# Editing a nanobody against a Saprospirales endonuclease domain-containing protein

The surface this nanobody covers on its target, an endonuclease domain-containing protein from Saprospirales, has two chemical characters. A cluster of strand arginines supplies positive charge, and beside it lies a patch of aliphatic and aromatic side chains.

Target sequence: MTKSEACMWKYLLSRRQMKGYQFRRQRPIGSYIVDFVCLPLKLIIEVDGLTHESEDACRRDKKRDKRLSDMGFTTLRFSSWEVLNKIDDVSIIIGDWITSNALVPPPGPRQRGRS

Starting nanobody: QVQLQESGGGLVAAGGSLRLSCAASGNGFSDYALGWYRQAPGKERELVASIDEDGDADYADSVKGRFTISRDNAKNTVYLAMASLKPEDTAVYYCAAGQDYVDPITLEFVLRADYWGQGTQVTVSS

The predicted pose of the binder on its target:
């Protein structure tokens, strides 16, 4: 796990600190291993390494994101630099995404009637 | 590769408590997801509780609130604390280790158990 991935985990995602949601790290989904995933939100968070500067890496990222999107996931992608130098901005971006998706009515228990 | 050895099974009265232990030998214990399965006579083996490498636990509905899974990476040991035991908890309990993944069809976390213990009997008398 890179320094930036460790920073993301420790300061933002572990122990339900991101708005009470449980993330898991380094999880296989199909043929891909994602950096962080929250299944109730269908949210993937990826931290790009500082050495991922190739056309092949970019093409693989686009193909990966599309296949995961076809399964219903949203990917939020951050650079290692953003995580290491702008962690508060990263926190706001993730939190805002969660808040916006909590305002889109996901399935949840209604106050009347439980089945 | 990992070898697993359960202990702590036995006979207990309904309403009682029991603590199972599973000692692992081999490399990489801290990287595995761990689980407890049980198999009652005539039934299929079922996952009872699991705990991932970060200590996050999941439970079958039938044991939620009564059983607690925990791990101690320094001792290479996983535990199952069982309270408020019922006769229907009677089974052989198996320790398992493997990888936690997302099933691409169901979109659920699944433990792929690669390694199994030999099992320990738990019998709950009414």
């Amino acid at each position: 796990m890179t320094k930036s991935e460790a920073c993301m985990w420790k300061y933002l995602l572990s122990r339900r600190q991101m708005k009470g949601y449980q993330f898991r790290r380094q999880r296989p989904i199909g043929s891909y291993i994602v950096d962080f995933v929250c299944l109730p939100l269908k949210l993937i968070i990826e931290v790009d390494g500082l050495t991922h500067e190739s056309e092949d890496a970019c093409r693989r990222d686009k193909k990966r994101d599309k296949r995961l999107s076809d399964m219903g996931f949203t990917t939020l992608r951050f650079s290692s630099w953003e995580v290491l130098n702008k962690i508060d901005d990263v926190s706001i971006i993730i939190g805002d995404w969660i808040t916006s998706n909590a305002l889109v009515p996901p399935p949840g228990p209604r106050q009347r009637g439980r089945s | 590769q990992v070898q697993l050895q359960e202990s702590g099974g036995g006979l207990v009265a309904a309403g009682g408590s029991l603590r199972l232990s599973c000692a692992a030998s081999g490399n990489g214990f801290s990287d595995y997801a761990l689980g407890w399965y049980r198999q009652a006579p005539g039934k299929e083996r079922e996952l009872v509780a699991s705990i991932d490498e970060d200590g996050d636990a999941d439970y079958a509905d039938s044991v939620k609130g009564r059983f607690t899974i925990s791990r101690d990476n320094a001792k290479n040991t996983v535990y199952l604390a069982m309270a408020s035991l019922k006769p229907e908890d009677t089974a052989v309990y198996y320790c398992a280790a493997g990888q936690d993944y997302v099933d691409p069809i169901t979109l659920e976390f699944v433990l792929r158990a690669d390694y199994w213990g030999q099992g320990t009997q738990v019998t709950v008398s009414s």

Numbering runs sequentially along each chain rather than following an antibody scheme. At the start, acidic residues in the binder's CDR2 and CDR3 loops face target Arg24, Arg25 and Arg27, while CDR3 also covers target Pro28, Ile29, Val37, Leu39 and Phe73.

Each mutant is made from, and compared with, the best design so far, called the template. All structures and binding outcomes here are computed predictions, with none measured in an assay.

## L107Y

Modeling suggests that, upon L107Y, the binder loses much of its affinity. In the template, CDR3 Leu107 rests against target Phe73, but with tyrosine the binder cannot be placed reliably. A rigid ring with a polar tip may fit this hydrophobic spot less well than an aliphatic chain. Leucine stays.

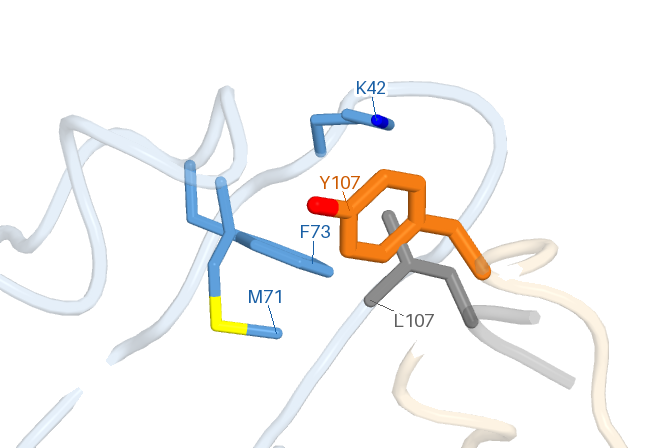
L107Y near target Lys42, Met71 and Phe73, with the old side chain in gray, the new one in orange and target residues in blue. Dashes in these pictures mark polar contacts in a single prediction; the discussion ignores those that don't recur across predictions.

## E53D, D58K, P104R and E108Q

Following E53D, D58K, P104R and E108Q, the binder is predicted to bind far less tightly. The template's CDR2 residues Glu53 and Asp58 form salt bridges with target Arg27 and Arg24, respectively, while Pro104 and Glu108 in CDR3 only graze the surface. The mutant has no dependable binding geometry. Adding positive charge opposite an arginine cluster is a plausible cause, though no single edit can be blamed. All four are dropped.

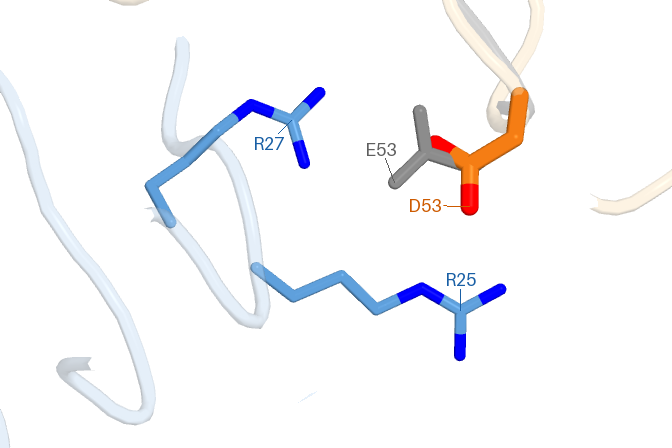
E53D, with the mutant laid onto the template's pose, beside target Arg25 and Arg27.

## D54H

In comparison to the template, the binder carrying D54H shows a loss of predicted affinity. Asp54 in CDR2 lies against target Trp9 and pairs with target Arg25. Histidine is larger and mostly neutral, so it probably cannot replace that salt bridge, although the mutant's placement is too uncertain to show its contacts. The template is unchanged.

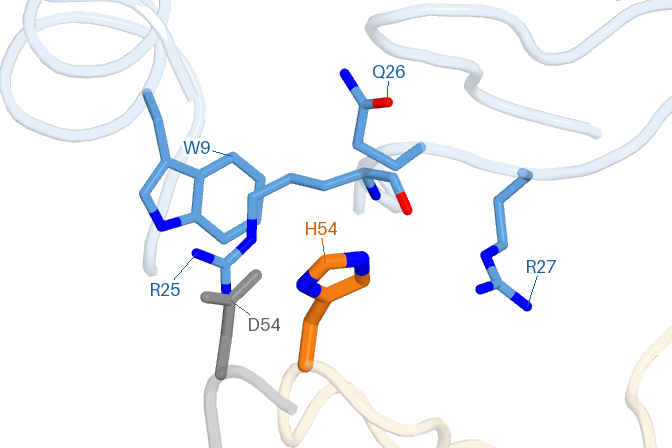
D54H among target Trp9, Arg25, Gln26 and Arg27.

## D54S

From what the model says, D54S likely diminishes binding sharply. Serine is small and polar, yet no trustworthy complex emerges once it replaces the aspartate beside target Trp9 and Arg25. Since both a larger and a smaller replacement fare worse, the missing negative charge is a likelier explanation than size. The binder keeps Asp54.

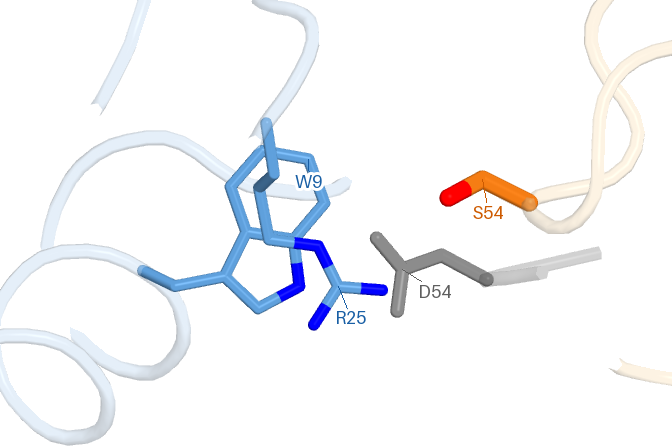
D54S next to target Trp9 and Arg25.

## V110S

The V110S mutant, set against the template, is predicted to be a stronger binder. Neither valine nor serine at this CDR3 position makes a lasting contact with the target. The binder shifts, with its Asp54 no longer resting on target Trp9 and its Phe109 leaving target Arg27. These contacts do not explain the gain, which may come indirectly from the shape of the loop. V110S enters the template.

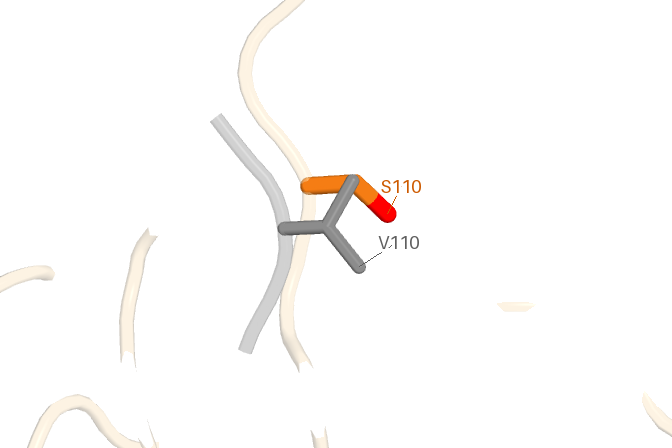
V110S, with no target residue close enough to be drawn.

## G55A

Modeling suggests that, upon G55A, the binder retains about the same affinity. Gly55 in CDR2 brushes Arg112 and Gly113 in the target's tail, whereas alanine makes no persistent contact. The added methyl group seems tolerated but finds nothing useful to do, and the template keeps glycine.

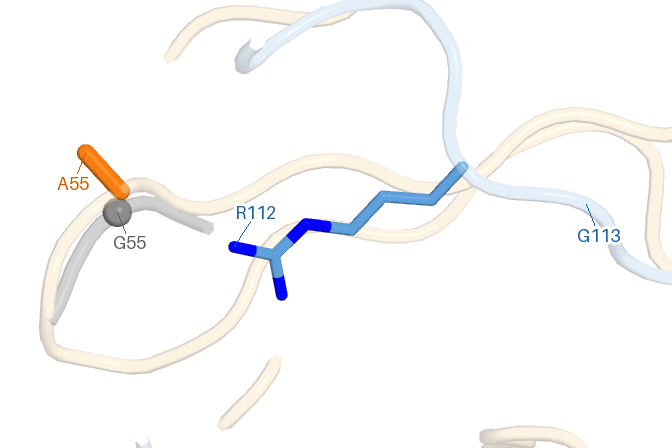
G55A near target Arg112 and Gly113.

## D52R

Following D52R, the binder is expected to bind much less tightly. Asp52 in CDR2 forms salt bridges with target Arg24 and Arg27, and the arginine mutant has no well-defined position on the target. The edit turns attraction into likely repulsion while adding bulk, and either effect could disrupt this part of the interface. Aspartate stays.

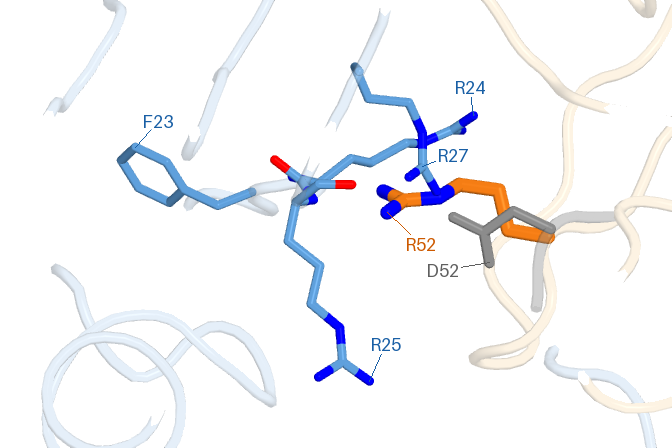
D52R, with the mutant laid onto the template's pose, facing target Phe23, Arg24, Arg25 and Arg27.

## D56L

In comparison to the template, the binder carrying D56L shows a gain in computed affinity. In the current template, CDR2 Asp56 lies against target Gln22, hydrogen-bonds to it and forms a salt bridge with target Arg112. Leucine gives up the polar interactions and nestles against target Gln22 and Arg24.

Glutamine and arginine both have hydrocarbon stems beneath their polar ends. Covering these may be worth more than a salt bridge to a probably mobile tail. D56L is carried forward.

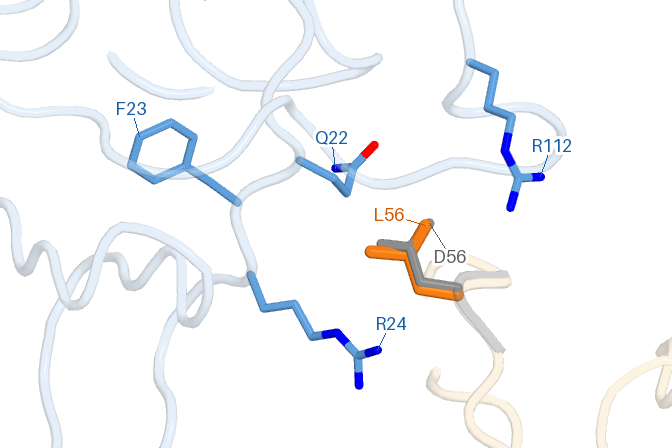
D56L with target Gln22, Phe23, Arg24 and Arg112.

## L107V

From what the model says, L107V likely has little effect on binding. Valine at this CDR3 position touches target Phe73 as leucine does. Read alongside the tyrosine mutant, this suggests that the spot accepts nonaromatic, hydrophobic side chains of differing length. The template retains leucine.

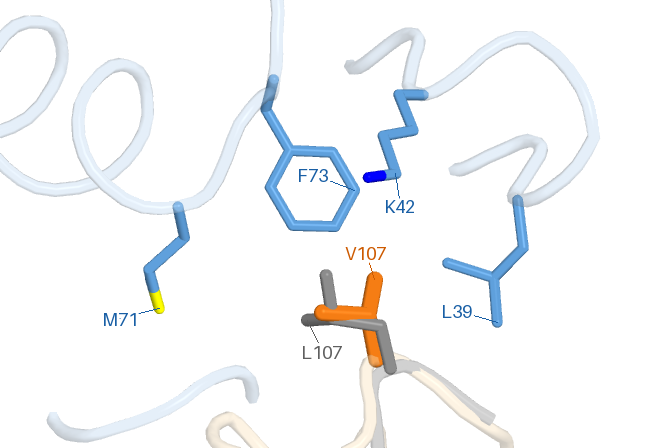
L107V near target Leu39, Lys42, Met71 and Phe73.

## D52E, A57E, Y101V and F109W

The mutant with D52E, A57E, Y101V and F109W, set against the template, is a far weaker binder in the prediction. In the template's CDR2, Asp52 pairs with target Arg24 and Arg27, and Ala57 just reaches Arg24. In CDR3, Tyr101 covers target Pro28, while Phe109 sits against target Arg24, Val37 and Leu39.

The mutant cannot be docked with any certainty. Longer acids and a larger ring may crowd the area around target Arg24, and valine may cover Pro28 poorly, but these effects cannot be separated. None of the edits is kept.

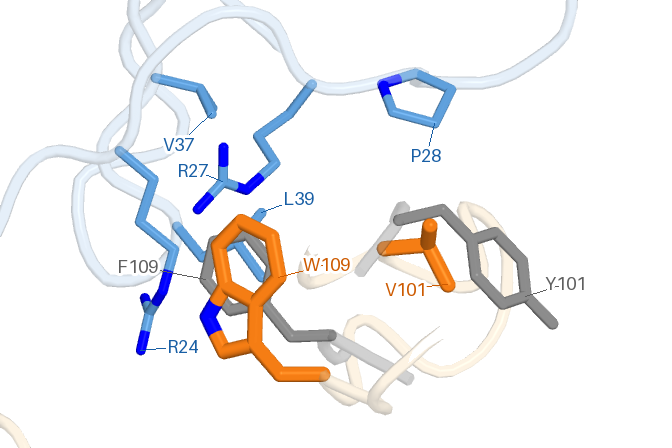
F109W and Y101V with target Arg24, Arg27, Pro28, Val37 and Leu39.

## E53Q, D100S, L107M and F109Y

Modeling suggests that, upon E53Q, D100S, L107M and F109Y, the binder gains affinity. In CDR2, Gln53 gives up the glutamate's salt bridge to target Arg27 and has no stable partner. In CDR3, Ser100 still leans on target Arg27 but lacks the aspartate's salt bridges to Arg24 and Arg27. Met107 keeps the contact with target Phe73 and also reaches Lys42. Tyr109 leaves target Val37, stays against Arg24 and Leu39, and adds a hydrogen bond to the Leu39 backbone.

The binder also shifts. Its Asp54 regains target Trp9, its Pro104 moves from target Gly30 to Met71, and its Asp52 loses the salt bridge to target Arg24. Burying charges costs favorable interactions with water, so the new packing and hydrogen bond may outweigh the lost ion pairs. The credit belongs to the group, and all four edits enter the template.

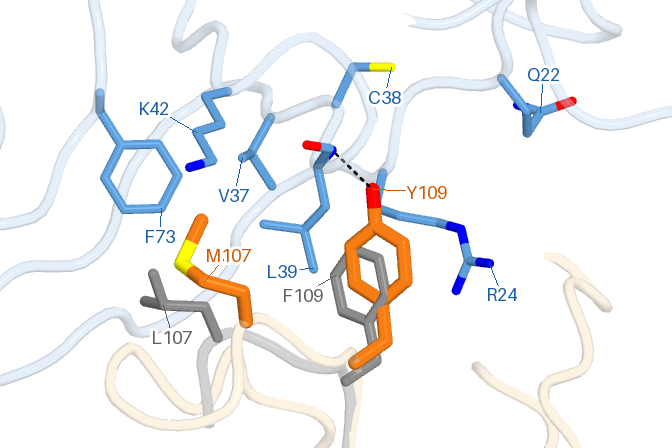
F109Y and L107M among target Arg24, Val37, Leu39, Lys42 and Phe73.

## L56D, A57T, S100I and Y109F

Following L56D, A57T, S100I and Y109F, the binder is predicted to bind far less tightly. The reversions remove the leucine that covers target Gln22 and Arg24 and the hydroxyl that can bond to the backbone of target Leu39. The other edits put branched side chains where binder Ala57 meets target Gly113 and binder Ser100 meets target Arg27. Without a credible model of the complex, lost contacts and crowding both remain possible causes. The template stands.

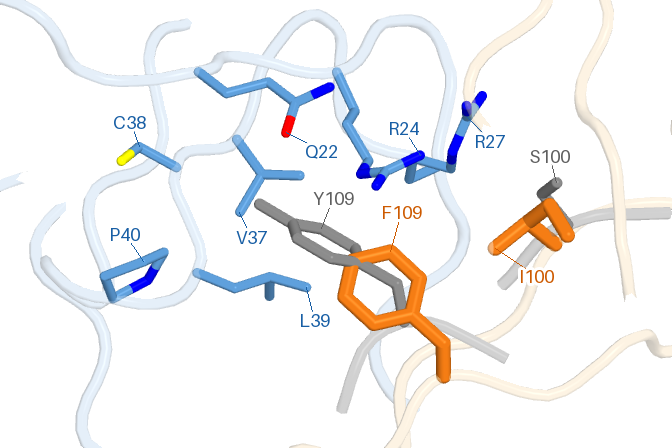
Y109F and S100I near target Gln22, Arg24, Arg27, Val37 and Leu39.

## G55A on the current template

In comparison to the template, the binder carrying G55A shows essentially no change in predicted affinity. Binder Gly55 now skims target Gly113 and Arg114, and alanine again finds no steady partner. A backbone hydrogen bond from framework Gly65 to target Gln111 disappears at no evident cost. Glycine is retained.

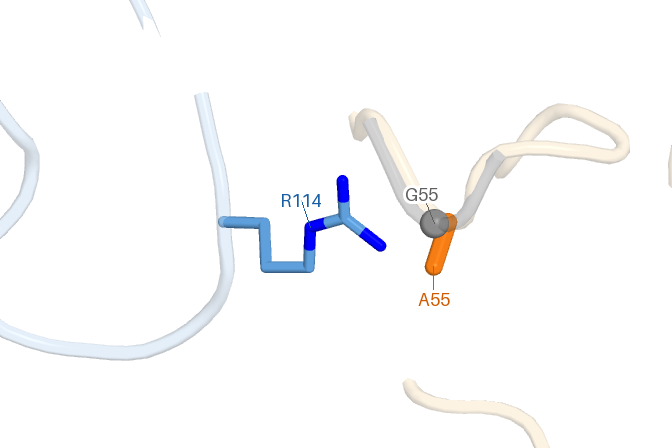
G55A beside target Arg114.

## L56D, V102A, P104Y and Y109D

From what the model says, combining L56D, V102A, P104Y and Y109D likely diminishes binding greatly. In the template, CDR3 Val102 fits against target Arg27, Ile29 and Leu39, with a main-chain hydrogen bond to Pro28. Binder Pro104 touches target Met71, while binder Leu56 and Tyr109 both lie against target Arg24.

No convincing arrangement is found for the mutant. Three edits strip away nonpolar surface and the fourth replaces a loop-stiffening proline, so the loss may have several sources. The set is discarded.

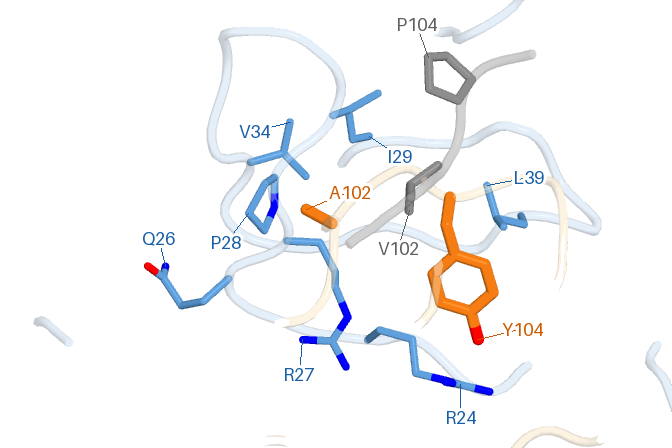
V102A and P104Y, with the mutant laid onto the template's pose, near target Arg27, Pro28, Ile29 and Leu39.

## Y59T

The Y59T mutant, set against the template, is modeled as a roughly equivalent binder. Tyr59 in CDR2 rests on target Gln111, and threonine does not maintain that contact. The binder shifts and also loses the hydrogen bond from its Gly65 to Gln111, which suggests that this part of the target's tail contributes little. Tyrosine stays.

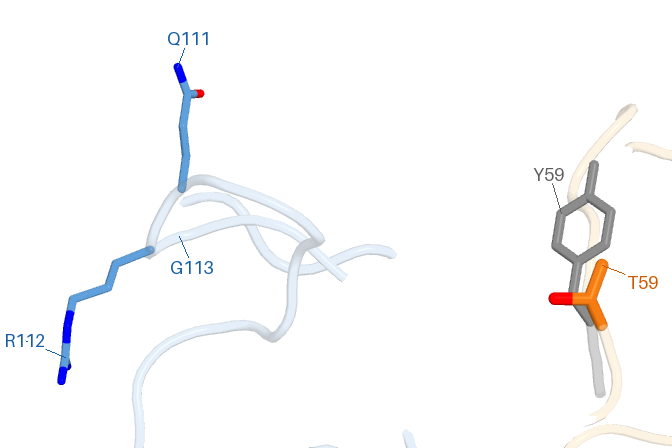
Y59T beside target Gln111, Arg112 and Gly113.

## D54G

Modeling suggests that, upon D54G, the binder suffers a large loss of affinity. Glycine removes the CDR2 side chain that meets target Trp9 and pairs with Arg25, and the binding mode becomes uncertain. Extra loop flexibility may contribute, but the feature shared with the histidine and serine mutants is the missing carboxylate. The edit is not kept.

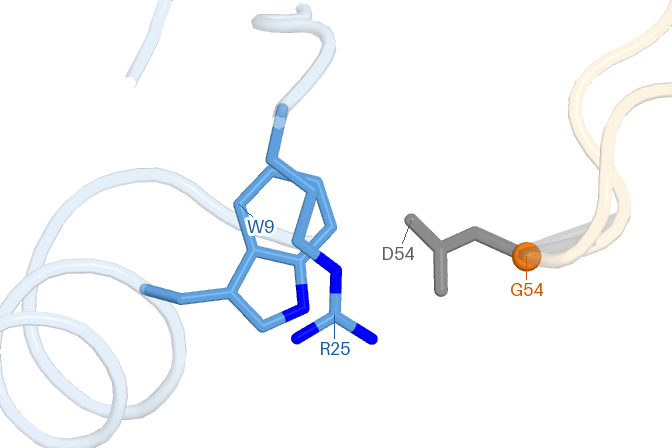
D54G, with the mutant laid onto the template's pose, next to target Trp9 and Arg25.

## The final design: E53Q, D56L, D100S, L107M, F109Y and V110S

The best design overall carries these six edits. It is predicted to bind far better than the starting nanobody, and its interface is modeled with confidence.

Final sequence: QVQLQESGGGLVAAGGSLRLSCAASGNGFSDYALGWYRQAPGKERELVASIDQDGLADYADSVKGRFTISRDNAKNTVYLAMASLKPEDTAVYYCAAGQSYVDPITMEYSLRADYWGQGTQVTVSS

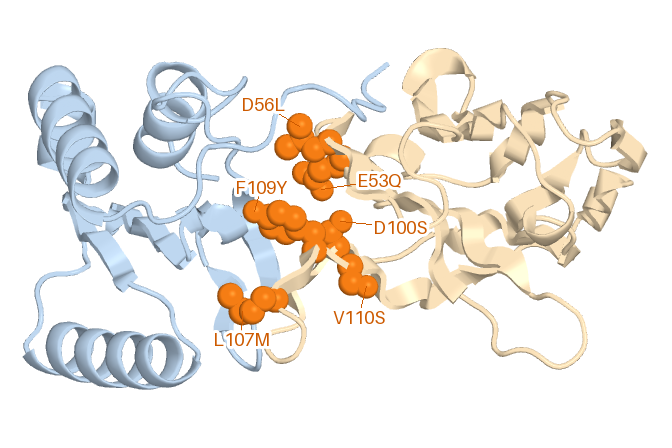
The whole final complex, with the target in pale blue, the binder in pale orange and side chains that differ from the start as orange spheres.

## What this target wants from a binder

The predictions favor well-placed acids in CDR2. The clearest case is binder Asp54, facing target Arg25 and Trp9. Binder Asp52 and Asp58 pair with target Arg27 and Arg24, though Asp58 is changed only within a group. Not every acid is needed: leucine is preferred at binder position 56, and neutral residues at 53 and 100 belong to a favorable combination.

In CDR3, the predictions favor nonpolar coverage, with Tyr101 on target Pro28, Val102 on target Ile29 and Leu39, Pro104 on target Met71, and a nonaromatic hydrophobic residue at 107 against target Phe73. Binder Tyr109 combines ring contact with a hydrogen bond to the target backbone. Of these positions, only 107 is tested alone. Serine is favored over valine at binder position 110, for reasons the contacts do not reveal.

The models argue against replacing binder Asp54, pointing positive charge at the arginine cluster, placing tyrosine at 107 or removing several nonpolar contacts together. Contacts with the target's tail appear to matter much less.